User: How does this 71-residue minibinder sit on its target, a DUF3168 domain-containing protein from Cloacibacillus?

Target: MSMFSRHAELYAALKNDAALSAVITGIYDMPPDNAASPYMQVGDTQEVSDDLLNNTGAEITTTLHIWSRYAGRKEILQINNLIFAALPEWALYDGIEIIRDSAEPDWWHGVIDIRYYEYR

Starting design: QIDREMTLAEIYAFIADEIGPDSRIKLRAYPAEPPGKKLKVKSQSREDNVVTLEVEAPDGEIHTIEGTLLN

Structure prediction before any mutation:
């Protein structure tokens, strides 16, 4: 049983990974308005109900975001690959959605769902 | 490409190319794998907006890699 949040451990694992740090300009909870491409944001956490744990813990979903001005999906896929290598062994990777929001036409956006368990 | 060994990153790039450029996509692996592990492609199929690869992990287990074209 961990004495500190797995969310904080996940954030630290991503922030301290050398290969990932060499490619992204920053990793943020709340990115600044002028964040340079490419960057990551650690998004909200959400508890997913897990009756199998009998109230001894919860299944948690955390969203990771990749923002890139590279023309196409290549940079996001590269960063996604580096995230795979940086994740703690307890963090389950559900997938990535790569989109281009019409309101942000200069940016490609990757949305990754990470799932893990928290006890107590 | 049957029996070719590829990392998850290479498979995602292959599926993205099959779906097409400038398209919104969703890529999923069942179960998840570390991206550096070599996976042997056992089958490839496409039905409408979904490209599916079945791959063999080094431990012999079959995993599914799926790419979906989003509207």
């Amino acid at each position: 049983m961990s004495m500190f949040s797995r969310h904080a451990e996940l954030y630290a694992a991503l922030k301290n990974d050398a290969a990932l740090s060499a490619v992204i300009t920053g990793i943020y909870d709340m990115p600044p308005d002028n964040a340079a491409s490419p960057y990551m944001q650690v998004g909200d956490t959400q508890e997913v109900s897990d009756d199998l744990l009998n109230n001894t813990g919860a299944e948690i979903t955390t969203t990771l975001h990749i923002w890139s001005r590279y023309a196409g999906r290549k940079e996001i896929l590269q960063i996604n690959n580096l995230i795979f290598a940086a994740l703690p062994e307890w963090a389950l990777y559900d997938g990535i959605e790569i989109i281009r929001d019409s309101a942000e036409p200069d940016w490609w956006h990757g949305v990754i769902d990470i799932r893990y368990y928290e006890y107590r | 490409q049957i029996d070719r060994e590829m990392t998850l990153a290479e498979i995602y790039a292959f599926i993205a190319d099959e779906i097409g450029p400038d398209s919104r996509i969703k890529l999923r692996a069942y179960p998840a794998e570390p991206p550096g592990k070599k996976l042997k492609v056992k089958s490839q199929s496409r039905e409408d907006n979904v490209v599916t690869l079945e791959v063999e992990a080094p431990d012999g287990e079959i995993h599914t890699i799926e790419g979906t074209l989003l509207n």

Expert: The structures, and each substitution's effect on binding, are computed rather than measured. The binder's second strand pairs with a target strand, I25 and L27 making backbone hydrogen bonds with target I98 and I96 and packing against them. From the first helix, L8 meets target F84, A9 meets target N81, and Y12 meets target F84 and I96. The backbones of binder A16, G20 and S23 hydrogen-bond to target R73. In the loops, R24, P35 and L70 touch target I99, F84 and E97, respectively.

User: Is binding to the target diminished in the A16P variant?

Expert: Yes, it is predicted to be diminished. A16 offers its backbone to target R73, whereas the proline variant has no reliable placement on the target. Proline lacks an amide hydrogen and may distort the helix that presents this contact.

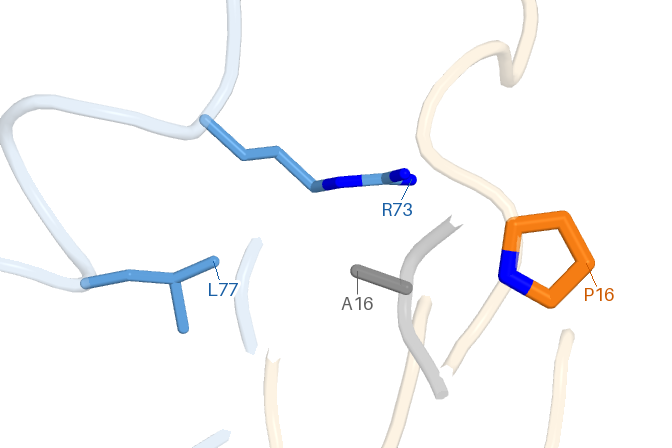
A16P laid onto the earlier pose near target R73 and L77, with the old side chain gray, the new one orange and target residues blue. In every panel, a dashed line is a polar contact in that particular model; the discussion ignores those that don't recur across predictions.

User: Is this binder improved by A16L?

Expert: It appears not; predicted binding worsens. The binder's position is again uncertain, along with its bond to target R73. Leucine suits helices, so bulk is the likelier problem.

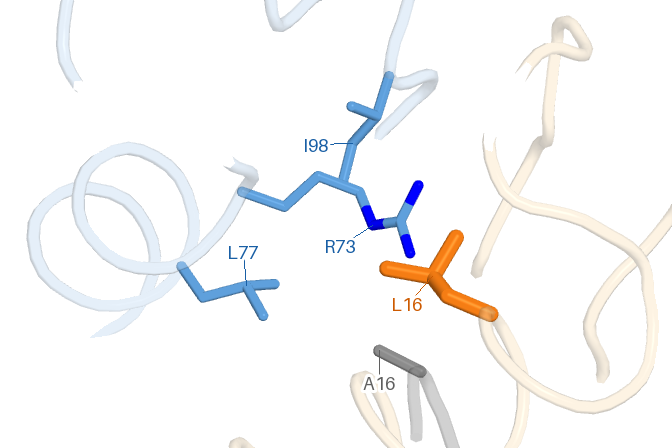
A16L beside target R73, L77 and I98.

User: Verdict on Y12H/P35F/L70F?

Expert: Detrimental, by prediction. The original residues lie against target F84, I96 and E97, and the variant finds no convincing fit. A polar histidine may suit the hydrophobic patch poorly, but this trial cannot separate the three substitutions.

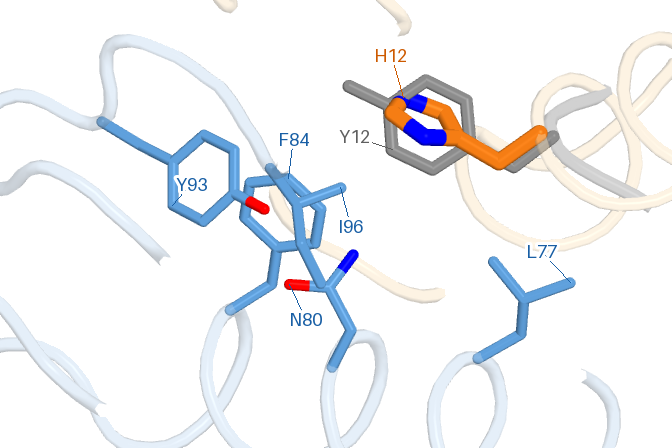
Y12H laid onto the earlier pose, with target L77, F84, Y93 and I96.

User: Should I expect A13L to boost binding?

Expert: Yes, a boost is predicted. A13, in the first helix, has no consistent contact, while leucine reaches target R73, K74 and L77, plausibly covering their hydrocarbon portions. The binder also shifts: R24 gains a salt bridge with target E97 and K26 a hydrogen bond to the target D94 backbone, while L8 and Y12 leave target F84 and A16 trades its bond to target R73 for packing. This becomes the running best.

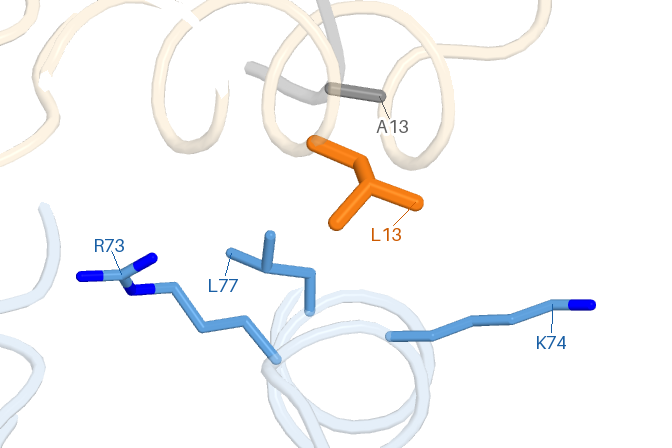
A13L beside target R73, K74 and L77.

User: What's the binding verdict on R24W?

Expert: Unfavorable: weaker predicted binding. This loop residue gives up its salt bridge with target E97 and lies against target I99 and R100. The binder shifts, taking L13 off target R73 and K74, so the large ring may be awkward to accommodate.

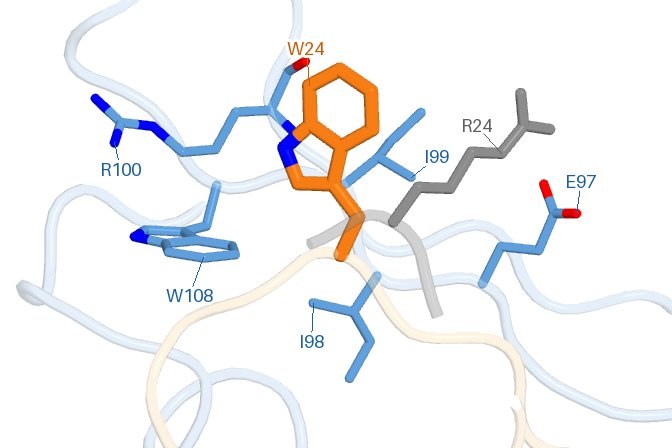
R24W near target E97, I99, R100 and W108.

User: Could R24M cost the binder some of its grip on the target?

Expert: No, the modelled grip tightens. Like tryptophan, methionine loses the salt bridge and touches target I99 and R100, but its slim, flexible chain may fit more easily. As the binder shifts, A16 and S23 gain hydrogen bonds to target R73, although L13 leaves target R73 and K74. R24M joins A13L in the running best.

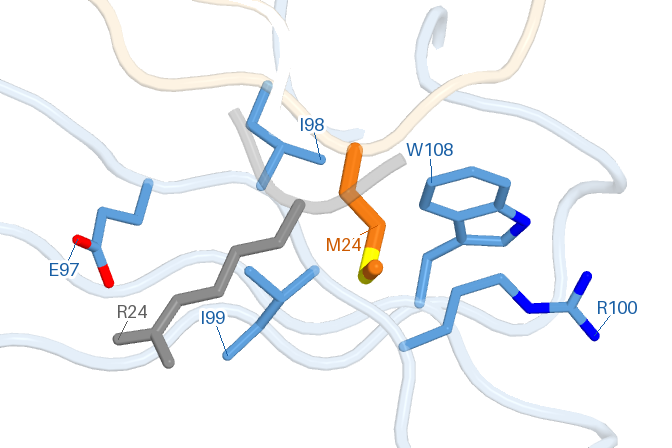
R24M near target E97, I99, R100 and W108.

User: Is binding diminished in the A16I variant?

Expert: Yes, diminished in the prediction. Isoleucine reaches target L77, but its backbone bond to target R73 disappears, as does one from binder S23. New contacts elsewhere apparently fail to compensate. As with leucine, extra bulk may disturb the arrangement around that arginine.

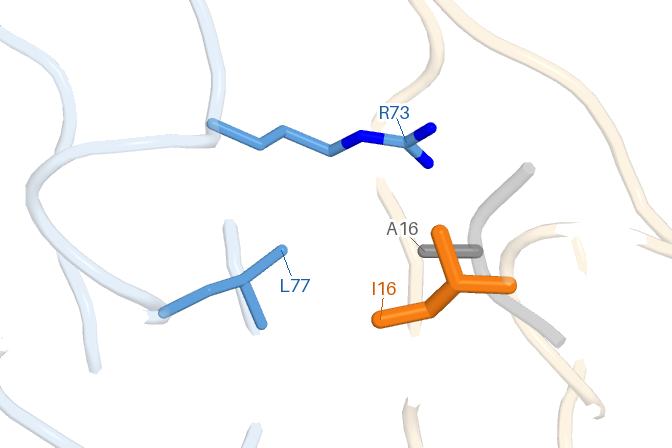
A16I beside target R73 and L77.

User: Is the binder improved by D22G?

Expert: It appears not; predicted binding worsens sharply. D22 only grazes target A71, G72, R73 and W108. Glycine gains a backbone bond to target R73, but neighboring binder S23 loses both of its own. Aspartate may hold the loop in a shape that flexible glycine cannot maintain.

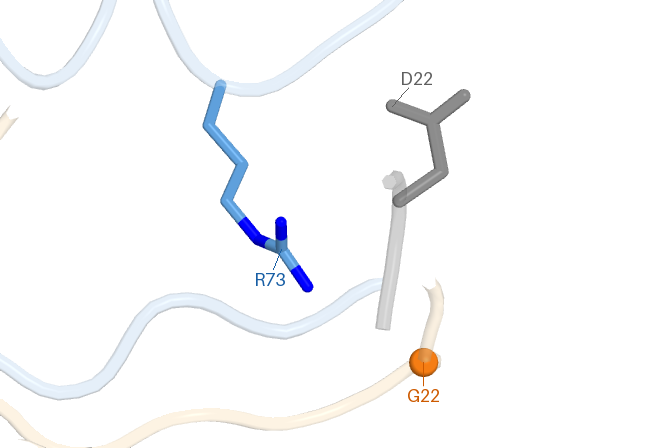
D22G near target R73, with the old binder laid onto the new pose.

User: Verdict on I25M?

Expert: Detrimental, as modelled. Both residues rest on target R73 and I98 and preserve the strand pairing, though binder S23 loses a bond to target R73. The contacts explain little; isoleucine's branched shape may simply brace the strand better.

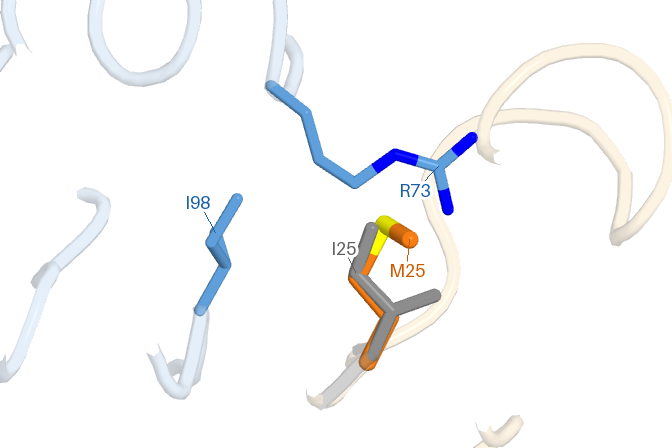
I25M beside target R73 and I98.

User: Should I expect L27A to boost binding?

Expert: No, expect a steep decline. L27 both pairs with and packs against target I96, and the alanine variant cannot be placed with confidence. Alanine can still form backbone bonds, which suggests that the hydrophobic side chain anchors the pairing.

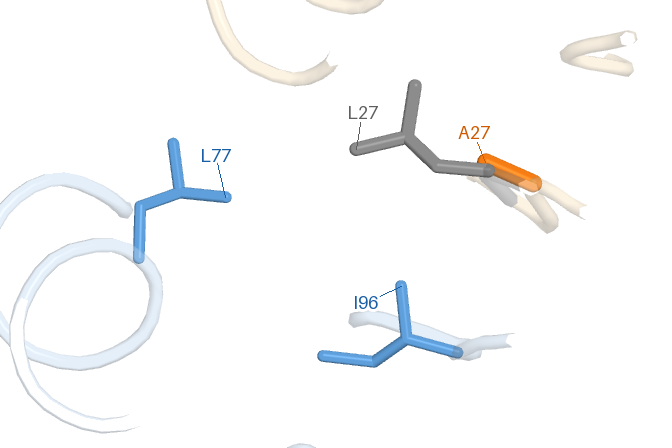
L27A near target L77 and I96.

User: What's the binding verdict on Y12F/D22N/M24R?

Expert: Unfavorable: much weaker predicted binding. Binder position 12 still meets target F84 and Y93, and position 22 remains peripheral. Arginine at 24 keeps target I99 but loses R100, and binder S23 drops a bond to target R73. These modest changes hardly explain so large a decline, and the trial isolates no cause.

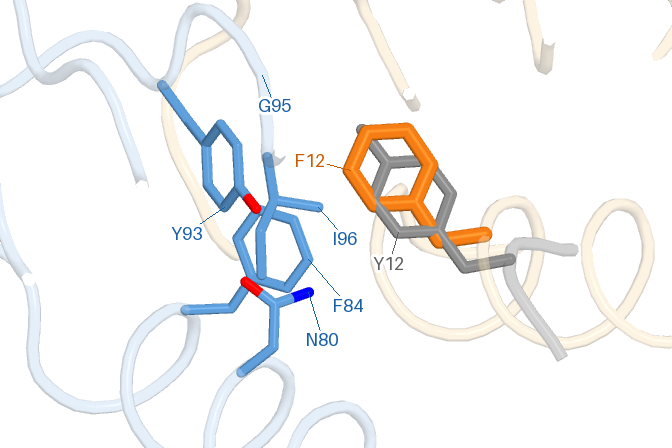
Y12F, from Y12F/D22N/M24R, near target F84, Y93 and I96.

User: Could Y12F alone cost the binder some grip?

Expert: No, the predicted grip tightens greatly. The helix's ring keeps target F84 and Y93 and adds I96, while binder R28 gains salt bridges with target D94 and D113. Removing the hydroxyl probably suits this hydrophobic patch, since burying a polar group without a partner is costly. Y12F enters the running best, and the previous decline now points to D22N, M24R or both.

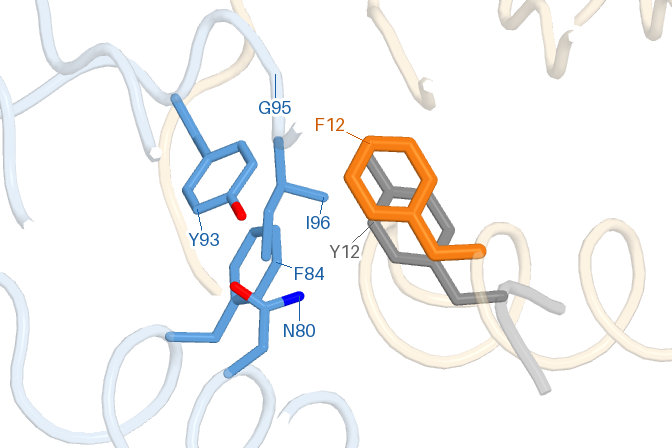
Y12F near target N80, F84, Y93, G95 and I96.

User: Is binding diminished in the L27R variant?

Expert: Yes, predicted binding is greatly diminished. Leucine's fit against target I96 gives way to an uncertain placement. Arginine has ample size but brings charge to a nonpolar spot, so together with L27A this suggests a need for hydrophobic bulk.

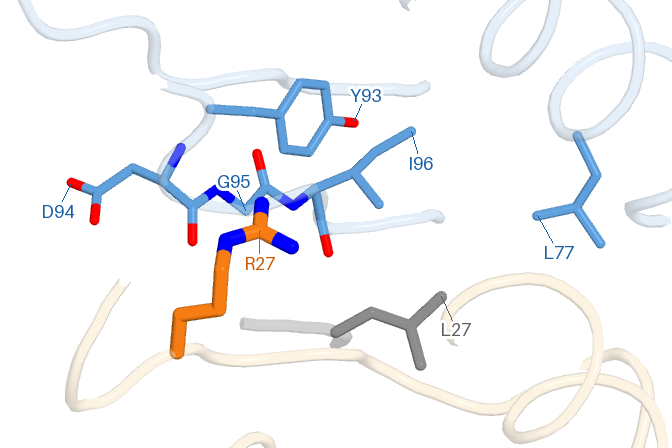
L27R laid onto the earlier pose near target L77, Y93 and I96.

User: Is the binder improved by A9M/K26R/E33R?

Expert: It appears so from the prediction. In the helix, M9 reaches target L77 and N81, where alanine touches target F84. On the strand, R26 turns lysine's glancing contact into packing and a salt bridge with target E97. In the loop, R33 keeps the backbone pairing with target Y93, lies against target F84 and E89, and hydrogen-bonds to the backbones of target L87, P88, E89 and A91. Arginine can donate to backbone carbonyls, which glutamate cannot. Binder F12 loses target F84 and I96, however. No single substitution can take the credit, and all three enter the running best.

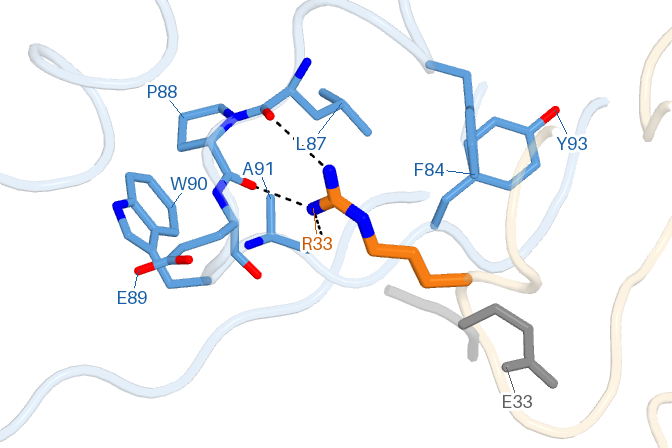
E33R near target F84, L87, P88, E89, A91 and Y93.

User: Verdict on M9A/I25V/A32I?

Expert: Predicted to be detrimental. Alanine at 9 loses target L77, while valine at 25 keeps the strand contacts. Loop position 32 moves from target L92 to F84, and binder R33 loses both target F84 and its pairing with target Y93. The new isoleucine may crowd R33, though either shortened side chain could also contribute.

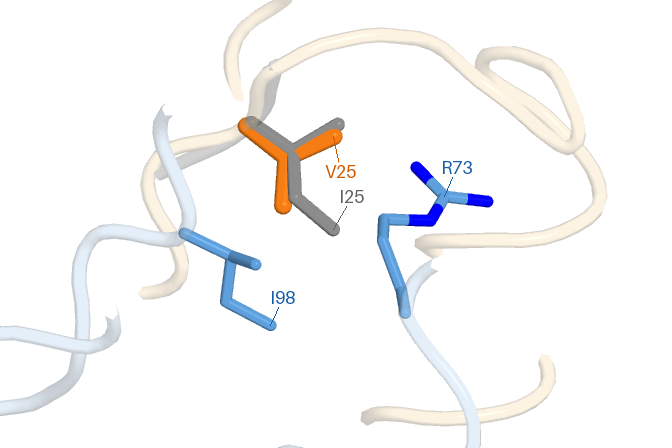
I25V beside target R73 and I98.

User: Should I expect D22E to boost binding?

Expert: No, expect a decline. Aspartate skims target G72, R73 and W108, and glutamate only the last. Such faint contacts explain little, but the charge is unchanged, so aspartate's shorter shape may matter to the loop.

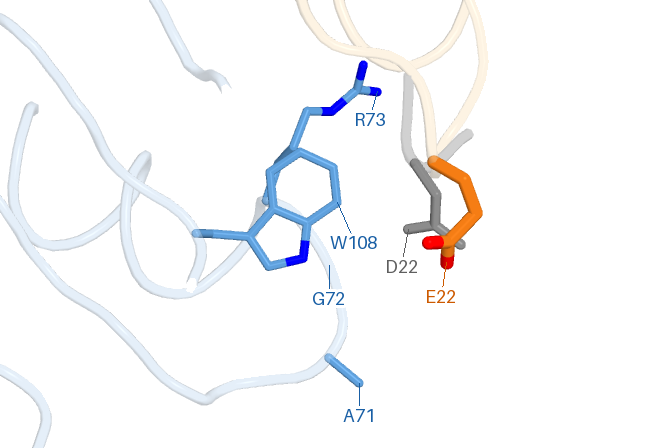
D22E near target A71, G72, R73 and W108.

User: What's the binding verdict on M24E?

Expert: Unfavorable: weaker computed binding. Glutamate retains target I99 and R100 and even adds a hydrogen bond to the latter's backbone, so lost contacts are not the explanation. Placing a charge against hydrophobic target I99 may cost more than that bond returns, which also fits methionine's advantage over arginine.

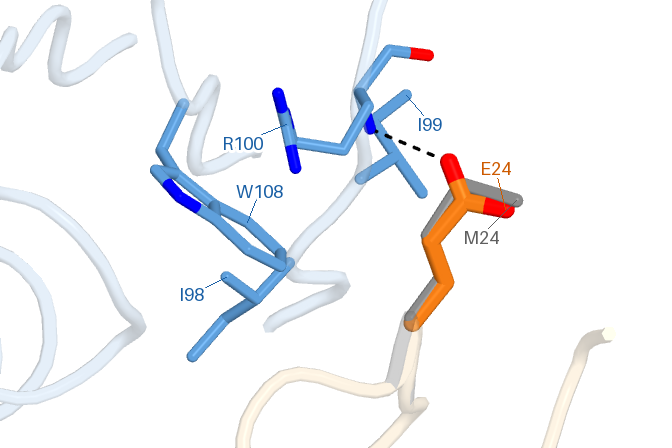
M24E near target I98, I99, R100 and W108.

User: Could F12Y/S23P/L70Y cost the binder some of its grip?

Expert: Yes, the predicted grip loosens drastically. In the running best, F12 meets target Y93, S23 bonds to target R73 and L70 touches target E97; the variant has no dependable placement. It restores the hydroxyl disfavored earlier, and proline may bend the loop, but their shares and that of L70Y are unknown.

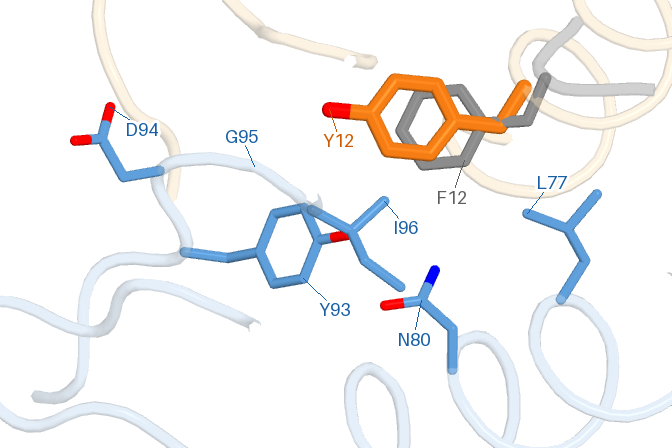
F12Y near target L77, N80, Y93 and I96.

User: Which design is best overall?

Expert: The one carrying A9M/Y12F/A13L/R24M/K26R/E33R. It is predicted to bind far better than the starting design, with a confidently modelled interface.

Final design: QIDREMTLMEIFLFIADEIGPDSMIRLRAYPARPPGKKLKVKSQSREDNVVTLEVEAPDGEIHTIEGTLLN

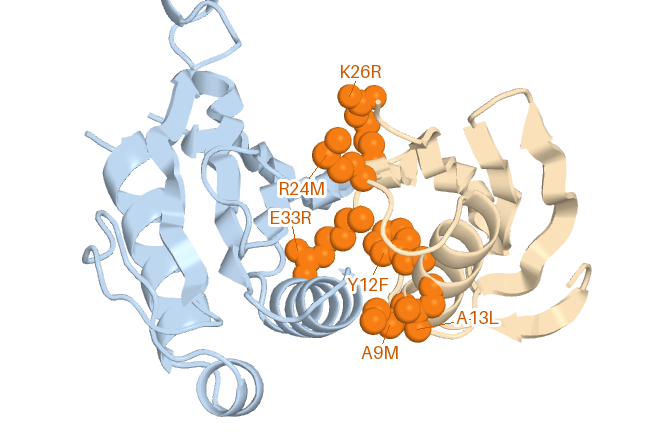
The whole final complex, with the target pale blue, the binder pale orange and side chains that differ from the start as orange spheres.

User: What does this target want from a binder?

Expert: The predictions favor a strand that pairs with target I98, I96 and D94 through binder positions 25, 27 and 29, with branched isoleucine at 25 and hydrophobic leucine at 27. Between them, R26 and R28 meet acidic target E97 and D113.

On the helix, they favor phenylalanine at 12, near target Y93, and leucine at 13, although its direct contacts do not persist in the final design. Target R73 is held by the backbones of binder 16, 20 and 23, an arrangement apparently best served by a small alanine at 16 and aspartate at 22. Position 24 does best with flexible, uncharged methionine against target I99 and R100. Binder M9, R26 and R33 are favored as a group, with R33 bonding to the target's loop backbone.

The predictions argue against proline or bulk at 16, glycine or glutamate at 22, charge or a large ring at 24, methionine at 25, the tyrosine hydroxyl at 12 and, especially, shrinking or charging the side chain at 27.